# Side-chain replacements in a minibinder for ABC transporter family protein 108

The target was ABC transporter family protein 108 from Pseudomonadota.

Target sequence: MNNNENVLDVERLSVMYGIVPAVSGASFTVKRGSISTIVGSNGAGKSTIMKALTGLVAPSSGKVRFYGEDITGLAPDALVARGLVLVPEGRRLFKAMTVGENLELGAYREKSKHAIEQGIASVLERFPALKTRLKSQAGSLSGGQQQMVAVGRALMARPRLLLLDEPTIGLAPAIVDTIAQIIQDIAAEGVDVMLVEQNAEMALEIATHAFILERGEIQLQGLASELASSEAVRKAYLGI

Starting binder sequence: RLTKEEAYEYLSTLIYIFLFIPDKDISRKTEELEASYLRLYIEEPEKATEDEIDDFQEKLLDLYNYVKGLFQ

In silico complex, binder last:
């Protein structure tokens, strides 16, 4: 594959739940070396797109290419093996398991205990707040720390593209800023990133390119800075 | 006994764990539990019996603990 700009190419992706269209002909891309975002209100189809990209639901039509390879309809294990990894909405930690055990879960496919230990050490360097909590139950952590564990779990799978489904939902503003910085740091280290967010202000601040999703359809797209500064776009779509 | 919200949290954790543990038996049982959740809590909650709720919650927690045990 040449050094193409696109990590992910999604062409006219549609997802039906029975006869109900949740996503209708959505087209978008994730470019190498940047942060891409899809912004939309609750119920716009954001999580459905994430589930379709990660193999949890089958698209009814459309095509998805990942680093030029057609991955349409592949199962989650094949996608994780290719480095397509999701930080799900709501963290989805095993709260009665320790922080360390939740992190190891992300390295399920790794067979080397040494490599797992090195991966955990790397996560702890990134998230110093977790260093003293490795043996604590995940449920005893604050929401922001639980989000760090969820991101760390995904990083244990060694992603090429990290997908984040509403990573700041329900978090206090100071913690939102912390998570936003973590995402930028991950991207700066060479992991390609796409997030979906209802919090348009944060998402547009850290993203290079943005897509606006409404009622299952991409309504418009552009440079995040231009969308954020357009009063007409802000008023019509962003609520900021 | 779990609340509706607690039951959903366990269920959703199982739904998303398939991203990391691609086990078809776990996935199939999770889909069956999701269908039961919809029927018992969402679609026809007034028709749900205590025995059906107890059976659902027992199966839910059994599967959850089985998955948790894979990593302990």
């Amino acid at each position: 594959m040449n050094n193409n700009e696109n990590v992910l190419d999604v062409e006219r992706l549609s997802v039906m739940y029975g006869i109900v269209p949740a996503v209708s002909g959505a087209s978008f891309t994730v470019k190498r070396g940047s942060i891409s975002t899809i912004v939309g209100s609750n119920g716009a189809g954001k999580s459905t797109i994430m589930k379709a990209l990660t193999g949890l639901v089958a698209p009814s039509s459309g095509k998805v290419r990942f680093y030029g390879e057609d991955i349409t309809g592949l199962a989650p294990d094949a996608l994780v093996a290719r480095g397509l990894v999701l930080v799900p909405e709501g963290r989805r930690l095993f709260k009665a398991m320790t922080v360390g055990e939740n992190l190891e879960l992300g390295a399920y496919r790794e067979k080397s205990k040494h490599a797992i230990e090195q991966g955990i050490a790397s996560v702890l360097e990134r998230f110093p707040a977790l260093k003293t909590r490795l043996k604590s139950q995940a449920g005893s952590l604050s929401g922001g720390q639980q989000q760090m564990v969820a991101v760390g779990r995904a990083l244990m799978a060694r992603p090429r593209l990290l997908l984040l489904d509403e990573p700041t939902i329900g978090l206090a503003p100071a913690i939102v800023d912390t998570i936003a910085q973590i995402i930028q740091d991950i991207a700066a280290e060479g992991v390609d990133v796409m997030l979906v967010e209802q919090n348009a202000e944060m998402a547009l601040e850290i993203a290079t390119h943005a897509f606006i999703l409404e009622r299952g359809e991409i309504q418009l797209q552009g440079l995040a800075s231009e969308l954020a500064s357009s009063e007409a776009v802000r008023k019509a779509y962003l609520g900021i | 006994r779990l609340t509706k919200e607690e039951a959903y949290e366990y269920l959703s954790t199982l739904i998303y764990i398939f991203l990391f543990i691609p086990d078809k038996d776990i996935s199939r049982k999770t889909e069956e539990l999701e269908a039961s959740y919809l029927r018992l809590y969402i679609e026809e909650p007034e028709k749900a019996t205590e025995d059906e709720i107890d059976d659902f919650q027992e199966k839910l927690l059994d599967l959850y603990n089985y998955v948790k045990g894979l990593f302990q």

All structures and effects on binding described here were predicted by computation, and none was measured.

## Round 1: Q72R

In comparison to the starting design, the binder carrying Q72R showed essentially no change in predicted affinity. Gln72, the binder's C-terminal residue, only grazed the target's Met97 and Glu101, and arginine found no lasting partner despite the nearby acid. Elsewhere, binder Phe20 gained contact with target Val85, while binder Phe71 lost contact with target Tyr108. The starting design remained the current lead.

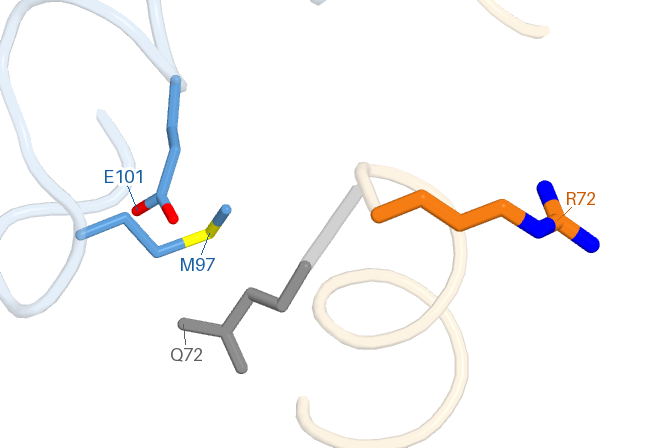
Q72R, with the old side chain in gray, the new one in orange, and target residues Met97 and Glu101 in blue. Only one of the repeated predictions is pictured each time, with dashes for its possible hydrogen bonds; a bond that most other predictions lack is treated as absent in the text.

## Round 2: L19Q

For L19Q, predicted binding to the target was much higher. Leu19, in the binder's first helix, had rested against target Leu56 and Leu86. Glutamine lay against Val80 and Leu86 and formed a hydrogen bond to the backbone of Leu86, which belongs to a strand. Binder Thr13 also gained contact with target Arg92, and binder Phe20 with target Val85.

A site lined with hydrophobic side chains can still offer polar backbone groups. An amide can pair with these where leucine cannot, which probably accounted for much of the gain. The L19Q variant became the current lead.

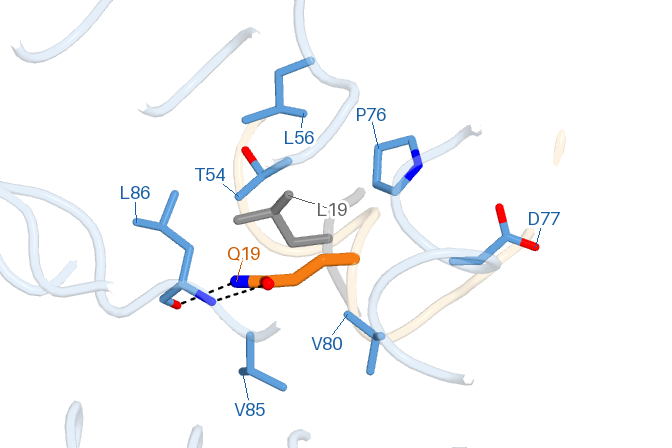
L19Q among target residues including Leu56, Val80, Val85 and Leu86.

## Round 3: Q19N

With Q19N, predicted binding went down sharply. Asparagine still touched target Val80, but lost both the packing against Leu86 and the hydrogen bond to its backbone. It carries the same amide as glutamine on a side chain shorter by one methylene, so the likely problem was reach. The current lead kept Gln19.

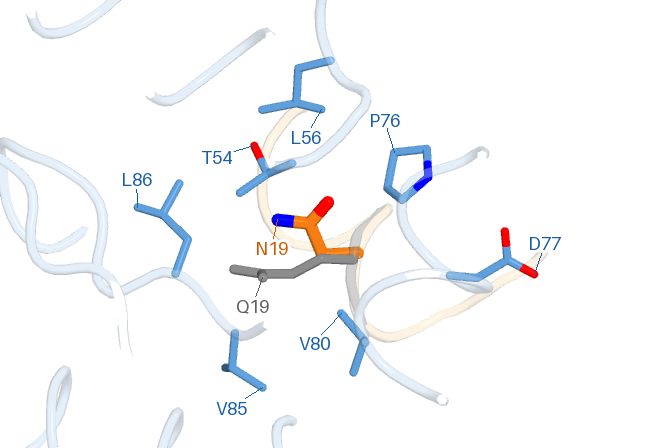
Q19N with the surrounding target residues, including Val80 and Leu86.

## Round 4: F18R

When F18R was applied, association with the target was predicted to strengthen. Phe18, in the binder's first helix, had leaned on target Pro76, whereas arginine only brushed Leu56, Pro76 and Asp77. These contacts did not explain the improvement. A positive charge near Asp77 may have helped, although no salt bridge appeared. The replacement was carried forward, making L19Q+F18R the current lead.

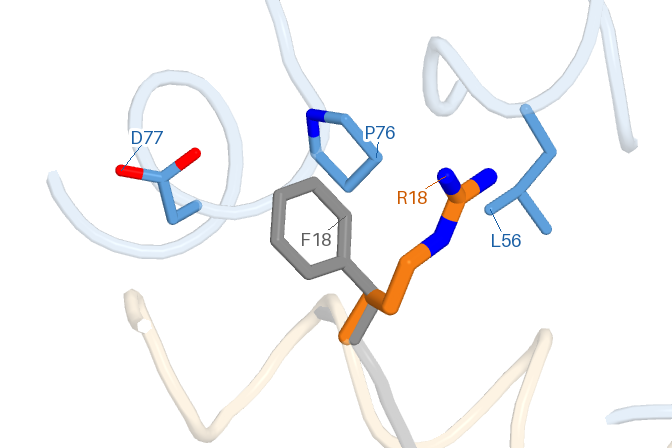
F18R beside target residues Leu56, Pro76 and Asp77.

## Round 5: Q19K

The computed consequence of Q19K was greatly weakened binding. Lysine lay against target Pro76 and Val80, giving up the contact with Leu86 and the backbone hydrogen bond. Binder Phe20 also parted from target Arg153.

Lysine has ample length, but ends in a charged amine that is costly to bury. Taken with the leucine and asparagine variants, this suggested that the site required both the reach of glutamine and its neutral amide. Gln19 was retained.

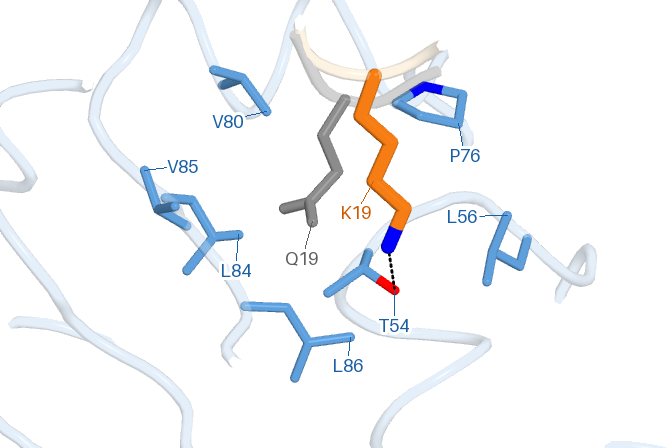
Q19K among target residues including Pro76, Val80 and Leu86.

## Round 6: I17A

Here I17A raised predicted binding. Ile17, in the binder's first helix, had touched target Phe94 and Leu105, and alanine kept only the contact with Phe94. Binder Ile21 now reached Leu105, while binder Glu9 formed a salt bridge with target Arg92.

Removing a bulky, branched side chain may have let its neighbors settle more closely against the target, and alanine also suits a helix well. The current lead became L19Q+F18R+I17A.

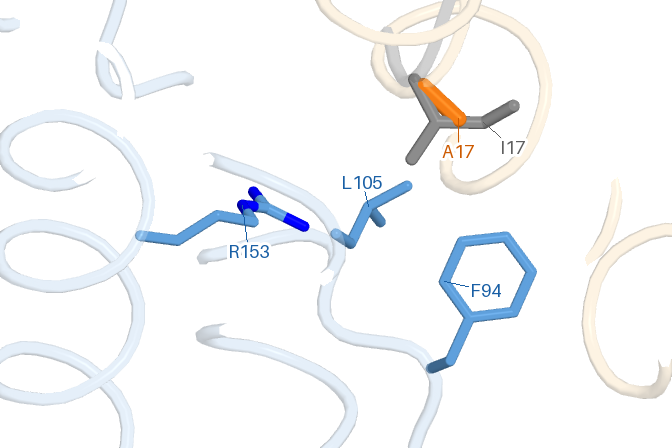
I17A with target residues Phe94, Leu105 and Arg153.

## Round 7: S12Q

In comparison to the current lead, the binder carrying S12Q showed about the same predicted affinity. Ser12, in the binder's first helix, had both touched target Arg92 and formed a hydrogen bond with it. Glutamine preserved the packing without the bond, suggesting that the bond contributed little or that the larger side chain compensated for it. The replacement was not kept.

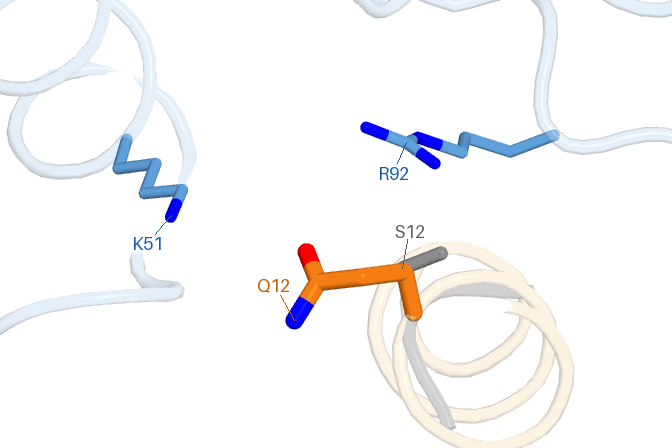
S12Q near target residues Lys51 and Arg92.

## Round 8: I21E

For I21E, modelled binding was far lower. Ile21, in the loop after the binder's first helix, had nestled against target Leu105 and Tyr108. Glutamate stayed on Tyr108 and formed a hydrogen bond with it, but lost Leu105. Binder Thr13, Leu14 and Phe20 also lost their respective contacts with target Arg92, Phe94 and Ala157, although binder Gln72 gained one with target Met97.

The new hydrogen bond apparently could not repay the loss of hydrophobic packing and the loosening along the helix. Ile21 stayed.

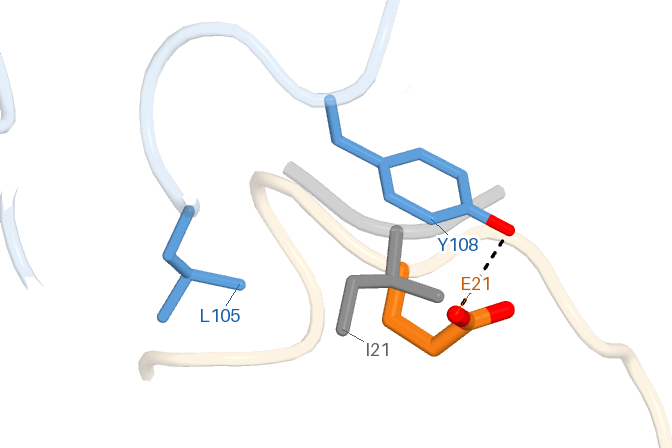
I21E beside target residues Leu105 and Tyr108.

## Round 9: I21R

With I21R, predicted binding went down steeply. Like glutamate, arginine touched target Tyr108 and formed a hydrogen bond with it while losing Leu105, and the same contacts changed elsewhere in the interface. Since opposite charges gave the same result, the sign of the charge was unlikely to be the cause. The patch more probably called for a nonpolar side chain that could cover Leu105, and the current lead kept its isoleucine.

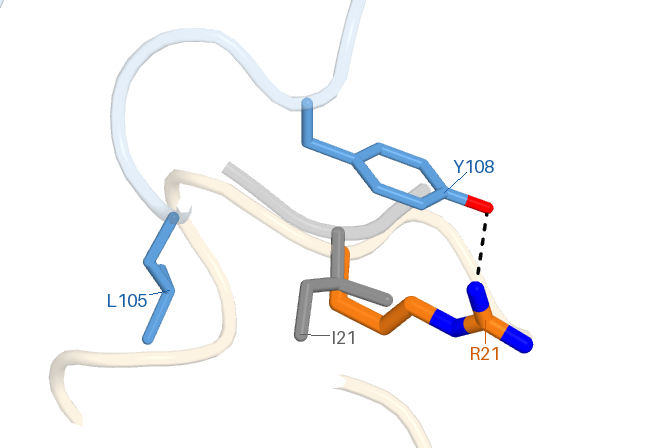
I21R beside target residues Leu105 and Tyr108.

## Round 10: Y8W

When Y8W was applied, binding was expected to persist largely unchanged. Tyr8, early in the binder's first helix, made only glancing contact with target Arg92, and tryptophan did the same. Aromatic rings can stack against arginine, but this position seemed too peripheral for a larger ring to profit. The replacement was set aside.

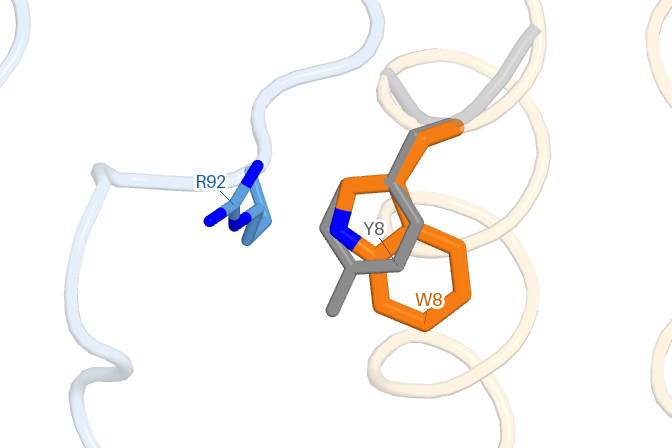
Y8W near target residue Arg92.

## Round 11: P22D

The predicted consequence of P22D was preserved binding. Pro22, in the binder loop following the first helix, had rested on target Asp77 and Tyr108. Aspartate kept the contact with Asp77, lost Tyr108 and formed a salt bridge with target Arg109. Binder Phe20 additionally touched target Ala154.

Any benefit from the salt bridge may have been offset by the lost aromatic contact or by placing one acid beside another. Pro22 was retained.

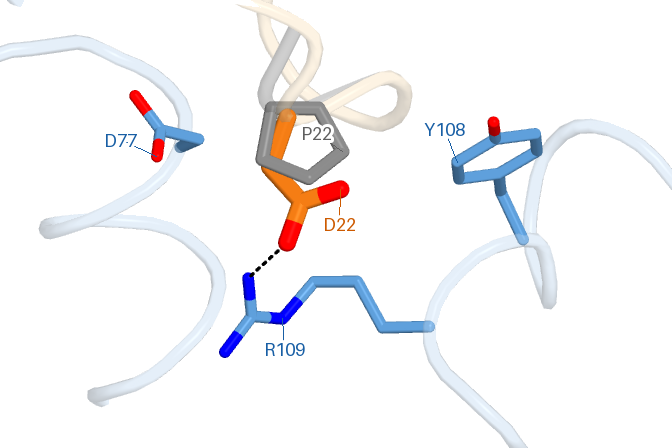
P22D with target residues Asp77, Tyr108 and Arg109.

## Round 12: P22N

Here P22N kept predicted binding steady. Asparagine touched target Asp77 and Arg109, where proline had touched Asp77 and Tyr108, and binder Phe20 again reached target Ala154. Proline, an acid and a neutral amide thus fared alike, which pointed to a tolerant position where neither the Tyr108 contact nor a salt bridge was decisive. The current lead was unchanged.

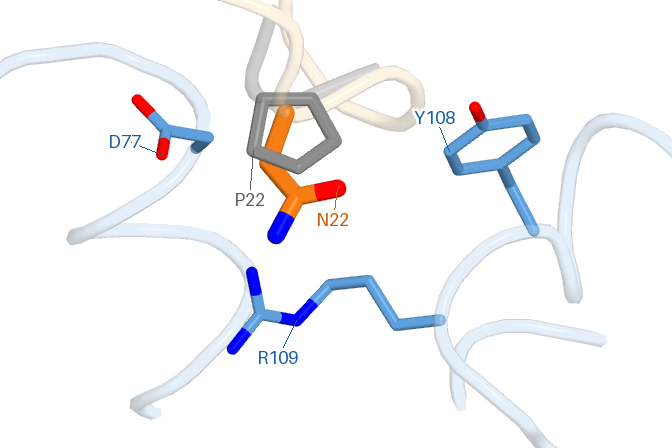
P22N with target residues Asp77, Tyr108 and Arg109.

## Round 13: Y16F

In comparison to the current lead, the binder carrying Y16F showed no appreciable change in computed affinity. Tyr16, in the binder's first helix, sat against target Leu56, Leu86, Pro88 and Arg92, and phenylalanine reproduced all of those contacts. Farther away, binder Lys68 lost touch with target Ala96. The ring appeared to do the work at position 16, with little help from the hydroxyl. Tyrosine remained in place.

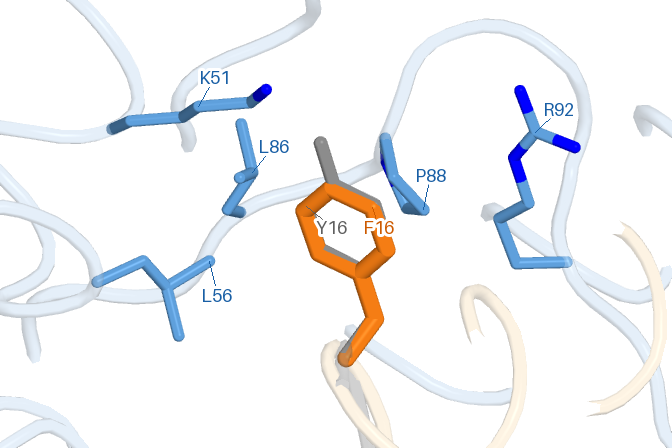
Y16F among target residues Lys51, Leu56, Leu86, Pro88 and Arg92.

## Round 14: F71E

For F71E, predicted binding was lower. Phe71, in the binder's third helix, had spread across target Met97, Glu101, Glu104, Leu105 and Tyr108. Glutamate maintained contact with Met97, Glu101 and Leu105, but lost Tyr108 and brought its negative charge close to Glu104. Reduced nonpolar coverage and charge repulsion probably both contributed, though this replacement could not separate them. Phe71 was kept.

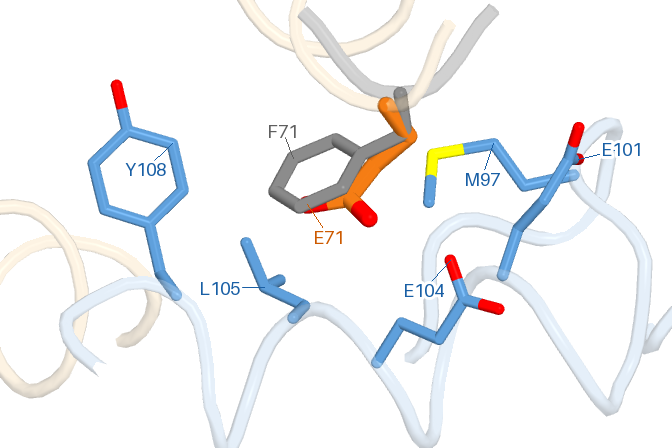
F71E with target residues Met97, Glu101, Glu104, Leu105 and Tyr108.

## Round 15: E32R

With E32R, modelled binding stayed put. Position 32 lay in the binder's second helix, where neither glutamate nor arginine made persistent contact with the target. The charge reversal was presumably too far from the interface to matter, and it was not carried forward.

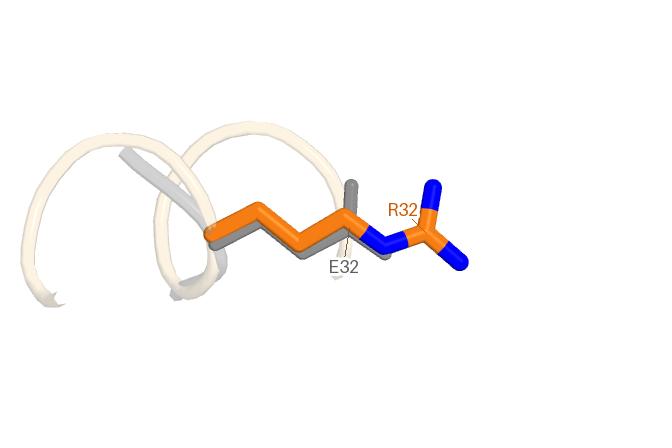
E32R, with no target residue close enough to be drawn.

## Round 16: I15Y

When I15Y was applied, binding was predicted to remain much as before. Ile15, in the binder's first helix, had touched target Leu56. Tyrosine kept that contact, extended to Lys51 and formed a hydrogen bond to the Leu56 backbone, while binder Ser12 lost its hydrogen bond to target Arg92.

The added contacts brought no net benefit, perhaps because a new hydrogen bond must first repay the cost of displacing water. The current lead kept Ile15.

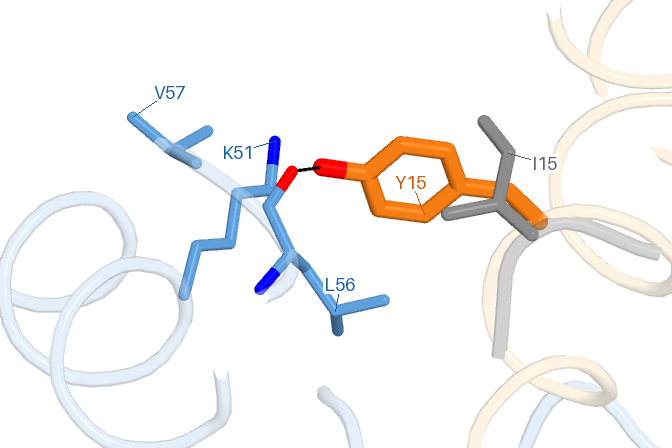
I15Y beside target residues Lys51, Leu56 and Val57.

## Round 17: F20Y

The computed consequence of F20Y was preserved binding. Phe20, at the end of the binder's first helix, fitted among target Val85, Leu105, Gly106, Arg153 and Ala157, and tyrosine engaged the same residues. The site seemed to have room for the hydroxyl without offering it a hydrogen bond. Phenylalanine was retained.

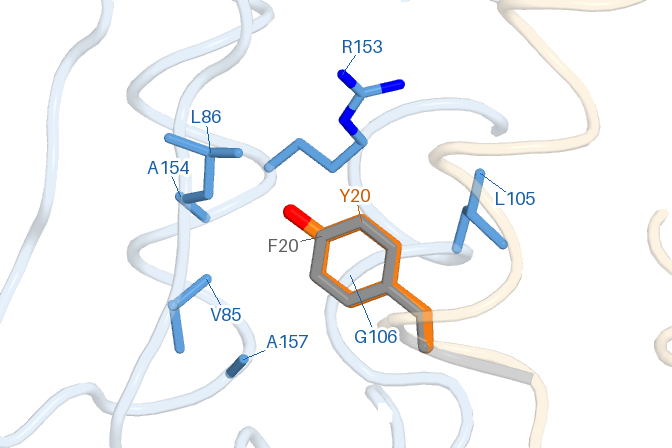
F20Y among target residues including Val85, Leu105, Gly106, Arg153 and Ala157.

## Round 18: V67E

Here V67E left predicted binding about level. Val67, in the binder's third helix, had lain against target Phe94, and glutamate did so too. Its methylene groups may have supplied the nonpolar contact while the carboxylate remained in solvent. The replacement was not adopted.

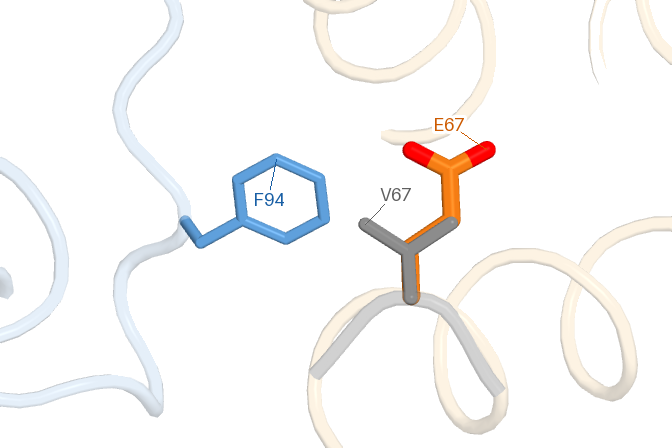
V67E beside target residue Phe94.

## The resulting design

The best design of the series carried L19Q+F18R+I17A. It was predicted to bind far better than the starting design, and its interface was modelled with confidence.

Final binder sequence: RLTKEEAYEYLSTLIYARQFIPDKDISRKTEELEASYLRLYIEEPEKATEDEIDDFQEKLLDLYNYVKGLFQ

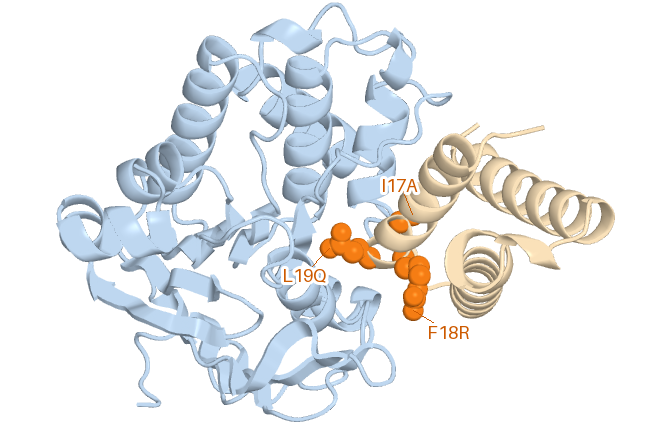
The whole final complex, with the target in pale blue, the binder in pale orange and the side chains changed by L19Q+F18R+I17A as orange spheres.

## What this target wants from a binder

The predictions favored an interface carried by the binder's first helix and the following loop, supported by the third helix. The strongest preferences were for glutamine at position 19, whose amide reached the backbone of target Leu86, and for nonpolar isoleucine at 21, against target Leu105 and Tyr108. They also favored a small side chain at 17, arginine over phenylalanine at 18, and phenylalanine over glutamate at 71. Aromatic rings at 16 and 20 made broad contacts, with phenylalanine and tyrosine serving about equally, though no other type was tried.

The choices to avoid, by these predictions, were leucine, asparagine or lysine at 19, a charge of either sign at 21, and an acid at 71 beside target Glu104. Binder positions 8, 12, 15, 22, 32, 67 and 72 tolerated the replacements tried but offered no predicted gain, even where a salt bridge or hydrogen bond was added.